The target was the cell division protein DivIVA from Sinobaca, possibly just one domain of it, and the binder was a 117-residue nanobody.

Target sequence: MFSYYFTLEEANKTLEGLTEEMAGLQELQLEYRELLASRLRFKQESFISAAAKEEELFVLEAGIDFLEFQSRMLIKQLEKQSIFVKSIDQGLVDFPARMDGAPVLLCWKQGETEIAHYHGVFETYRKRKKVNYIDD

Starting nanobody: QVQLQESGGGLVQPGGSLRLSCAASGSISSNLIVGWYRQAPGKQRELVAAIDDDGIPEYADSVKGRFTISRDNAKNTVYLQMNSLKPEDTAVYYCTAYSRRSGVLYWGQGTQVTVSS

Predicted structure:
Amino acid sequence: MFSYYFTLEEANKTLEGLTEEMAGLQELQLEYRELLASRLRFKQESFISAAAKEEELFVLEAGIDFLEFQSRMLIKQLEKQSIFVKSIDQGLVDFPARMDGAPVLLCWKQGETEIAHYHGVFETYRKRKKVNYIDD
Amino acid sequence: QVQLQESGGGLVQPGGSLRLSCAASGSISSNLIVGWYRQAPGKQRELVAAIDDDGIPEYADSVKGRFTISRDNAKNTVYLQMNSLKPEDTAVYYCTAYSRRSGVLYWGQGTQVTVSS
């Protein structure tokens, strides 16, 4: 099912670095949205010469392309460590773990000082339950 | 400040190969994502391939399996190996670099690739 399963202690040890990585993803998302807004506003300008407009649009579109690329690579890097970003906006992250031998997902929301919840593999964070025990 | 110089373009028959090079003044081995755009006459520029500072590549669907992007940090150079070239690959190819720290985009003057019998 997953290539790696965390103990609760292992997952909690990642949170300091993960908090920084999530903040970086959120910063990229804000920059991406600002470039999209700038591109939209610039396309609505109807009086700039065709040559000047093409160059400015290229700069904006390339920035958008590269910010998308950066976001995908950061998420893939986390996925290689079996850390799954579920929502950048809400700061939601899942960690595969086992409870009595069965796979579950430990669930962290940005701002929480420790991982205290889990949900089933096919459930979302809205159905998360307090964790009392995770297999070592 | 980064300056980019493309080379390796030319005329080639369909099915042929070309290797484009992008030499940078200044370091491209850290904090820069490098990509290749192309622009055919009358069309918009499109991103063909990109490579991050760890060497992980991505490709447009139209070139997957035919093109390979790579970087040689010791030579401050990025390459685009283009195999199995088709007439629709005919375009000016631009090397671009994006700084993650500054948000600044750099690009070169382009190199022409023409695929024709």

The site was a helical surface where the target's Phe58, Phe66, Phe69 and Met73 lay among charged and polar side chains. Numbering here is sequential along each chain, without an antibody scheme, and every substitution was in the nanobody. None of these nanobodies was made or tested; both structures and binding effects were computed.

## Mutant 1

We began with Ile33 to Met in CDR1 and Ile56 to Leu in CDR2. Ile33 had rested on target Phe66, Phe69 and Gln70, and Ile56 on Met73. In silico, the pair raised affinity and became the current lead. Both kept their partners, and framework Leu47 gained contact with target Asp65. Losing beta branching may have eased packing, though neither substitution was tried alone.

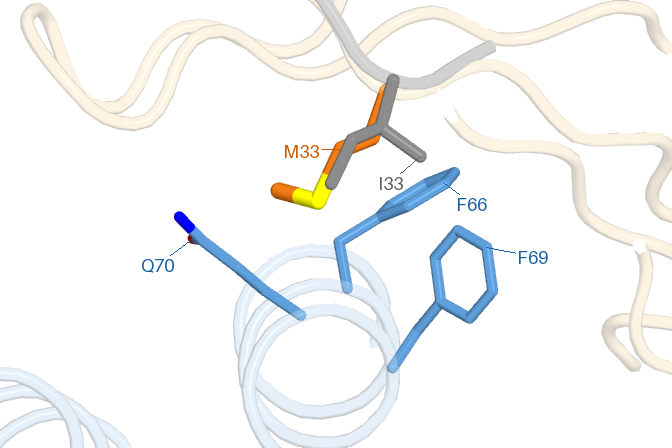
Ile33 to Met beside Phe66, Phe69 and Gln70, with the old side chain gray, the new one orange and target residues blue. Here and below, any dashes link polar atoms that lie close in one sampled model; the discussion ignores those that don't recur across predictions.

## Mutant 2

Next came Asp52 to Glu in CDR2 and Arg100 to Tyr in CDR3. Asp52 had touched target Phe69 and Met73, while Arg100 lay against Leu28 and Leu67 and formed a salt bridge with Glu31. After these substitutions, predicted affinity was lower. Glu52 kept only Met73, and Tyr100 touched only Gln70, so the missing salt bridge was one plausible cost.

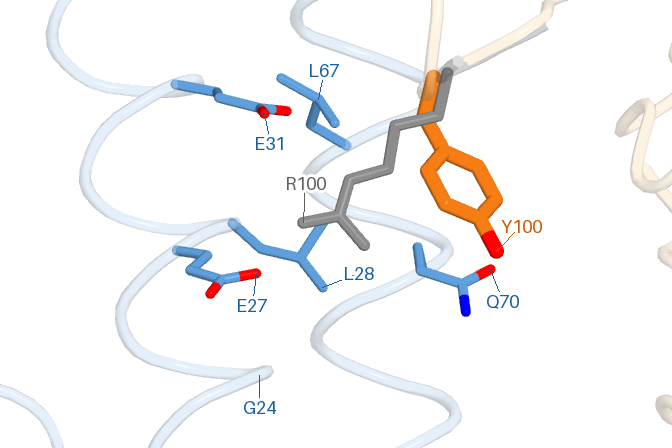
Arg100 to Tyr, with target Leu28, Glu31, Leu67 and Gln70.

## Mutant 3

Arg100 to Glu changed that same partner of target Glu31, alongside Leu105 to Lys, a CDR3 residue that had covered Phe58, Val59 and Ala62. Together they made modelled binding much weaker. Glu100 hydrogen-bonded to Gln70 instead, and Lys105 touched only Gly63. An acid near Glu31 and a charge on a hydrophobic patch were both probably unfavorable.

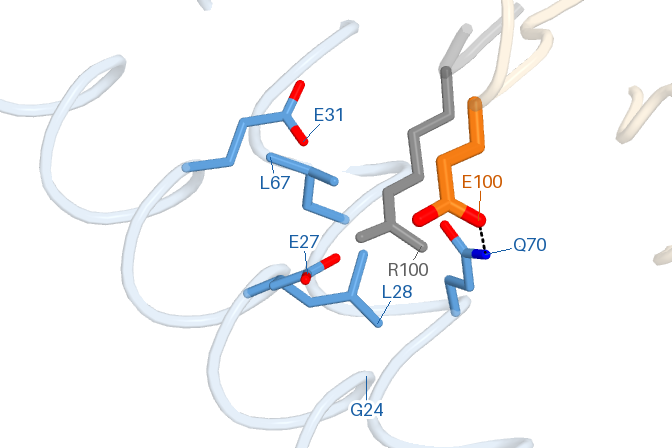
Arg100 to Glu, with target Leu28, Glu31, Leu67 and Gln70.

## Mutant 4

Glu58 to Asp shortened a CDR2 acid that had contacted target Phe69 and Met73 and paired with Arg72 and Lys76. The prediction classed it as roughly affinity-neutral, and the current lead stayed. Asp58 lost Lys76 but held Phe69, Met73 and the Arg72 salt bridge, which apparently sufficed.

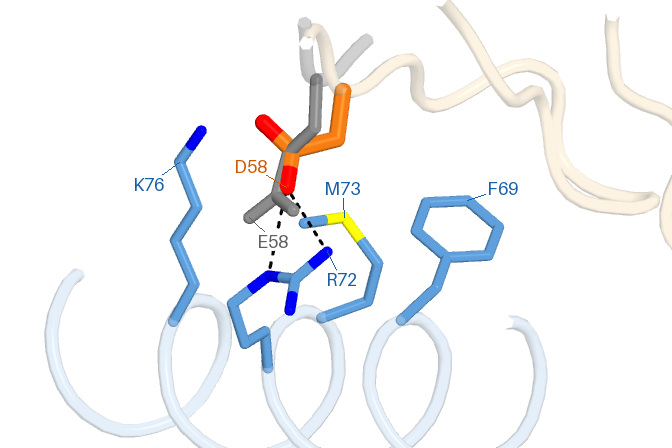
Glu58 to Asp, with target Phe69, Arg72, Met73 and Lys76.

## Mutant 5

Leu56 to Val trimmed a side chain resting on target Met73. For the modelled complex, this was an essentially neutral change and was not kept. Valine still reached Met73, suggesting that a smaller hydrophobic residue could serve.

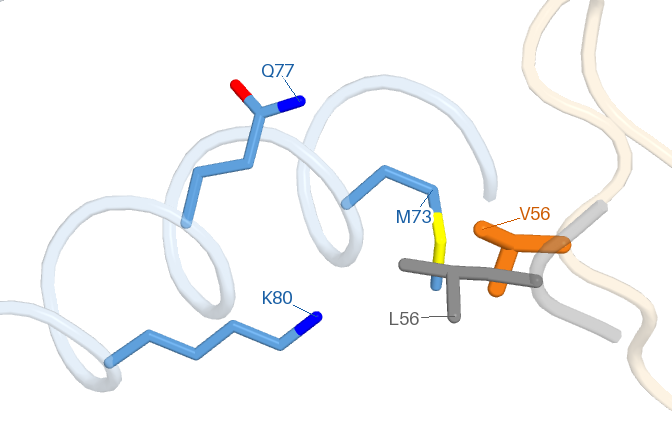
Leu56 to Val, with target Met73, Gln77 and Lys80.

## Mutant 6

Gly35 to Tyr in CDR1 came with Arg100 to Lys. The glycine had just grazed target Phe66, and the arginine had engaged Leu28, Glu31 and Leu67. In silico, the pair lowered affinity sharply. No reliable binding arrangement emerged, leaving no contacts to interpret. Tyrosine may have crowded Phe66, but the lysine could also have contributed.

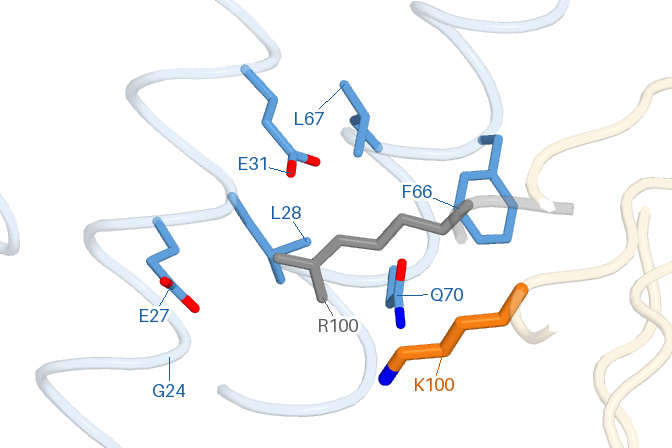
Arg100 to Lys, with target Leu28, Glu31, Phe66 and Leu67.

## Mutant 7

Gly35 to Asp was joined by Ile51 to Met in CDR2, at positions that had only brushed target Phe66 and Phe69, respectively. Afterwards, predicted affinity was far lower. Neither new residue held a consistent target contact, and Arg100 lost target Leu67. The contacts explained little, although burying an acid near Phe66 could have been costly.

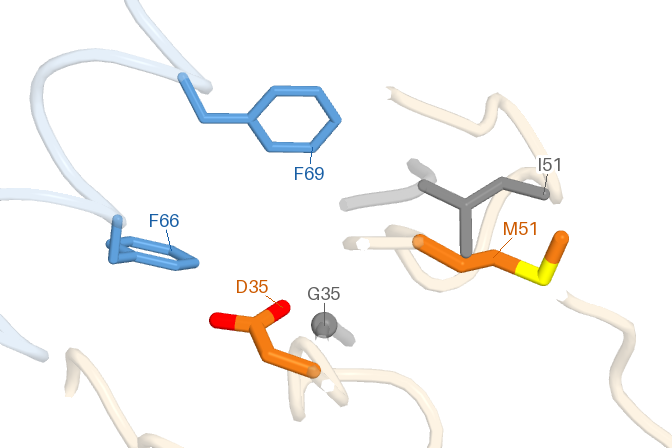
Gly35 to Asp and Ile51 to Met, with target Phe66 and Phe69.

## Mutant 8

Glu58 to His altered the partner of target Arg72 and Lys76, while Tyr98 to Lys replaced a CDR3 ring lying on Gly63 and Phe66. These made computed binding much weaker. His58 kept only Phe69, Lys98 kept only Phe66, and Arg100 lost target Leu28 and Glu31. Losing salt bridges at both ends of the site probably mattered.

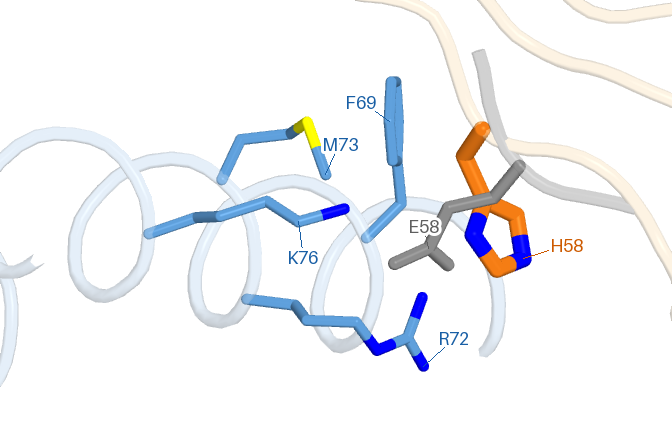
Glu58 to His, with target Phe69, Arg72, Met73 and Lys76.

## Mutant 9

Gly35 to Glu and Tyr98 to Arg changed two neighbors of target Phe66, the tyrosine also touching Gly63. The predicted classification was affinity-reducing. Arg98 contacted Phe66 and Leu67 and took over the Glu31 salt bridge from Arg100. Glu35 packed against Phe66 but sat close to target Asp65, where like charges probably repelled.

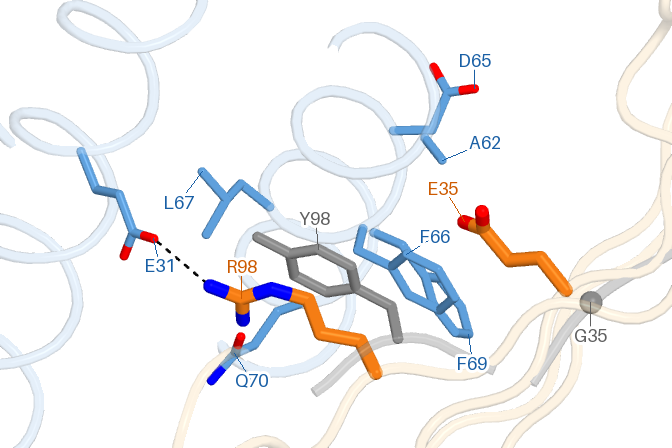
Tyr98 to Arg and Gly35 to Glu, with target Glu31, Asp65, Phe66 and Leu67.

## Mutant 10

Ile51 to Leu accompanied Tyr98 to Met. The isoleucine had skimmed target Phe69, and the tyrosine had covered Gly63 and Phe66. In the modelled complex, this was an affinity-reducing change. Leu51 stayed marginal and Met98 kept only Phe66. Arg100 again lost target Leu28 and Glu31, as in every mutant replacing Tyr98, so the ring may have helped position it.

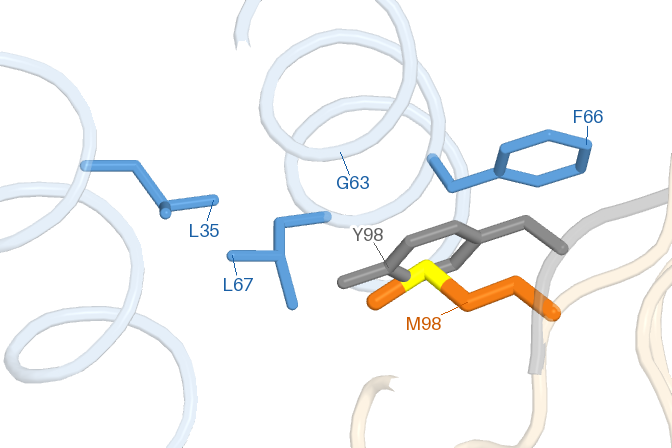
Tyr98 to Met, with target Leu35, Gly63, Phe66 and Leu67.

## Mutant 11

Asp52 to Asn removed a charge that had sat against target Phe69 and Met73. In silico, it raised affinity, and this mutant became the current lead. Asn52 kept Phe69 and hydrogen-bonded to Gln70, while the nanobody's Leu56 reached target Gln77. A neutral amide, able to donate hydrogen bonds, probably suited this partly hydrophobic spot better than an acid.

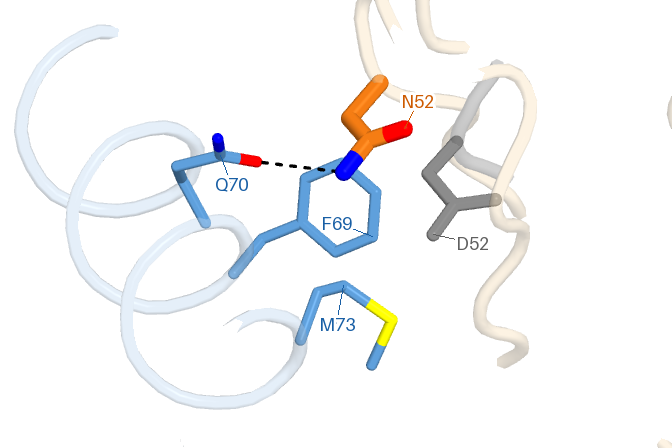
Asp52 to Asn, with target Phe69, Gln70 and Met73.

## Mutant 12

Asp54 to Arg reversed a CDR2 charge that had no regular target partner. After this substitution, predicted affinity was about the same, so it was not kept. Arg54 only grazed target Glu21 and Leu74, and gains and losses elsewhere seemed to cancel.

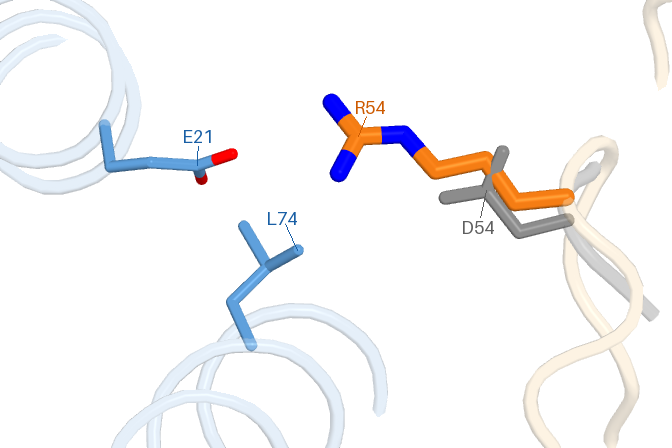
Asp54 to Arg, with target Glu21 and Leu74.

## Mutant 13

Gly103 to Asn added a side chain at a CDR3 position without lasting target contact. It made modelled binding little different, and the current lead stood. Asn103 likewise found no partner, which probably explained the indifference.

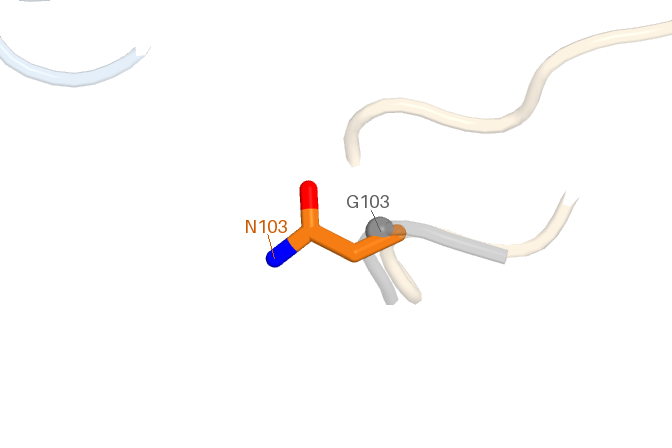
Gly103 to Asn, with no target residue near enough to draw.

## Mutant 14

Leu105 to Val shrank a residue that now spanned target Phe58, Val59, Ala62 and Phe66. It was predicted to be roughly affinity-neutral and was not carried forward. Val105 retained only Val59 and Ala62, suggesting that hydrophobic character mattered more here than reaching both rings.

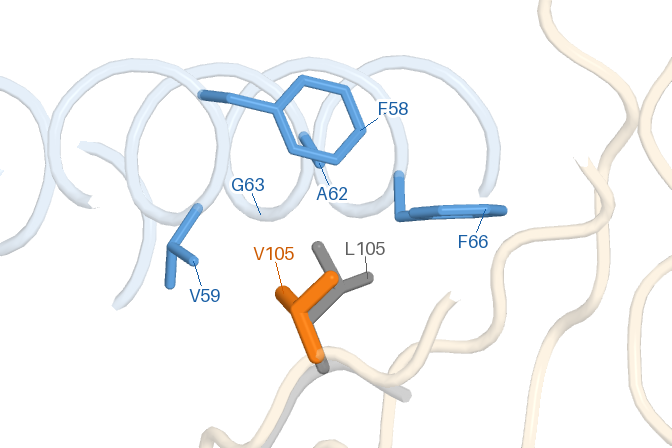
Leu105 to Val, with target Phe58, Val59, Ala62 and Phe66.

## Mutant 15

Leu32 to Phe enlarged a CDR1 residue that had made no dependable contact with the target. For the computed complex, the change was about neutral, leaving the current lead in place. The ring found no partner either, so it presumably had little to contribute.

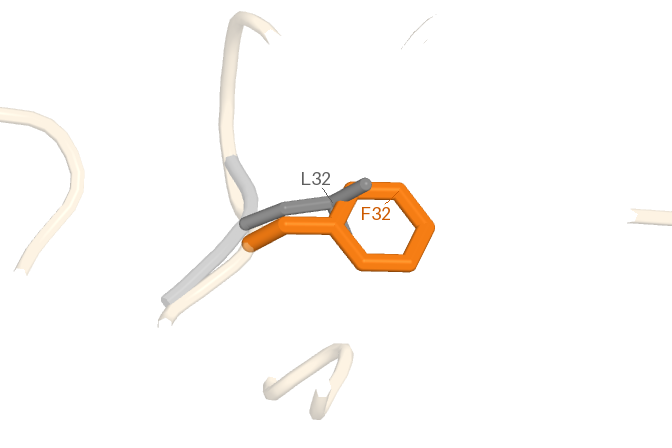
Leu32 to Phe, with no target residue near enough to draw.

## Mutant 16

Ile51 to Phe came with Asn52 to Asp. Ile51 had brushed target Phe69, while Asn52 had touched that ring and hydrogen-bonded to Gln70. In silico, affinity fell steeply. Asp52 kept Phe69 but lost the hydrogen bond, undoing the earlier gain. Phe51 remained barely in contact, though its bulk may have disturbed the loop.

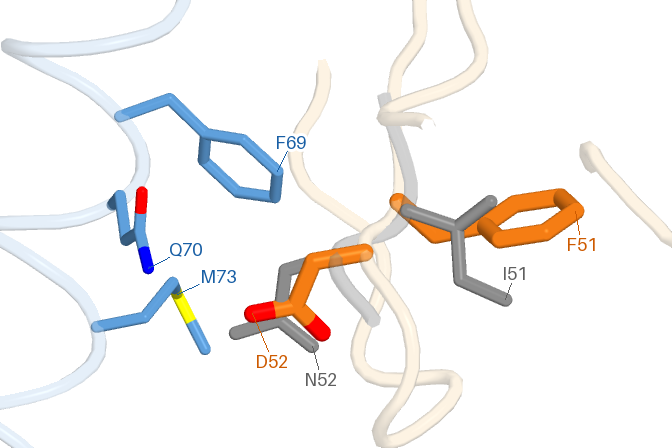
Asn52 to Asp and Ile51 to Phe, with target Phe69, Gln70 and Met73.

## Mutant 17

Pro57 to Thr joined Glu58 to Asp in CDR2. The proline had grazed target Phe69 and Met73, while the glutamate had packed on both and paired with Arg72. Afterwards, predicted affinity was much the same, and neither was kept. Thr57 made a backbone hydrogen bond to target Lys76, and Asp58 bridged Arg72 and Lys76 but lost Phe69, perhaps an even trade.

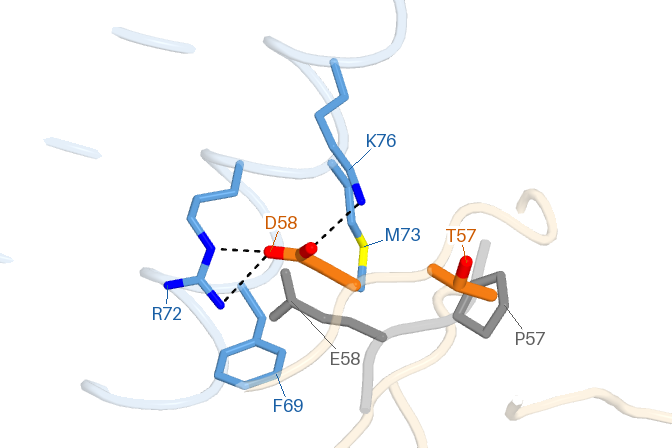
Glu58 to Asp and Pro57 to Thr, with target Phe69, Arg72, Met73 and Lys76.

## Mutant 18

Val34 to Phe changed a CDR1 residue at the fringe of target Phe66, and Glu58 to Val changed the acid contacting Phe69, Arg72 and Met73. The pair made modelled binding weaker. Phe34 stayed marginal, Val58 kept only Phe69, and the nanobody's Met33 lost that ring. The missing Arg72 salt bridge was a likely contributor.

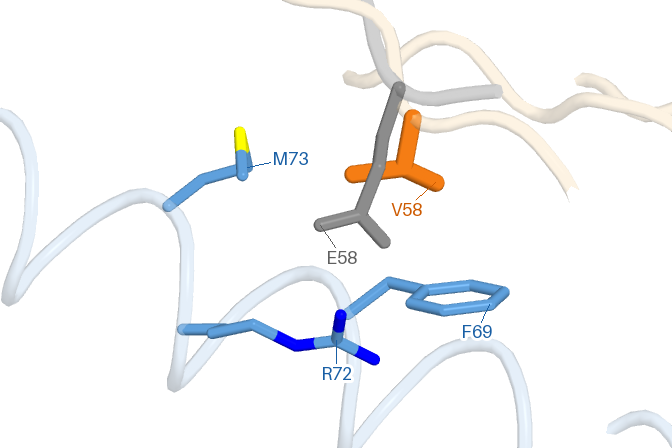
Glu58 to Val, with target Phe69, Arg72 and Met73.

## The design and its target

The best design was mutant 11, carrying Ile33 to Met, Ile56 to Leu and Asp52 to Asn. Its predicted binding was far better than the starting nanobody's, with moderate confidence in the interface.

Final nanobody: QVQLQESGGGLVQPGGSLRLSCAASGSISSNLMVGWYRQAPGKQRELVAAINDDGLPEYADSVKGRFTISRDNAKNTVYLQMNSLKPEDTAVYYCTAYSRRSGVLYWGQGTQVTVSS

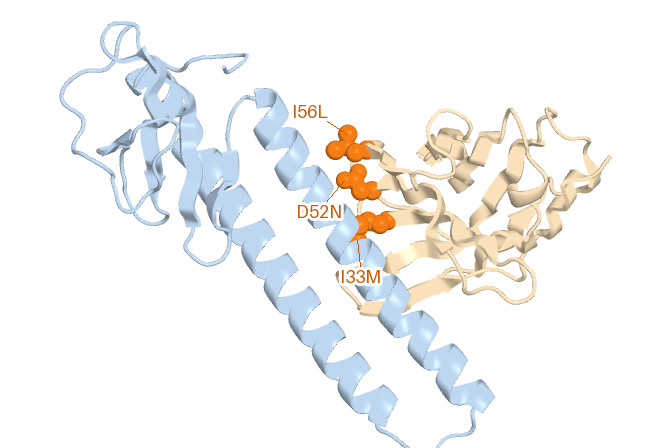
The final complex, with the target pale blue, the nanobody pale orange and side chains differing from the start as orange spheres.

The predictions favored hydrophobic cover for the target's helical face. The nanobody's Met33 and Tyr98 lay on target Phe66, and Leu56 on Met73. Leu105 and the unvaried framework residues Tyr37, Arg45 and Trp107 surrounded target Phe58. Valine was tolerated at nanobody positions 56 and 105.

Around that core, they favored three polar partners on the nanobody: a neutral Asn52 for target Gln70, either acid at 58 for Arg72, and Arg100 for Glu31. Substitutions at 32, 54 and 103 made little difference.

The changes to avoid appeared mostly in pairs, so individual blame remained uncertain. The predictions disfavored mutants that gave Gly35 a bulky or acidic side chain, replaced Ile51, Tyr98 or Arg100, put lysine at 105, removed the acid at 58, or placed one at 52.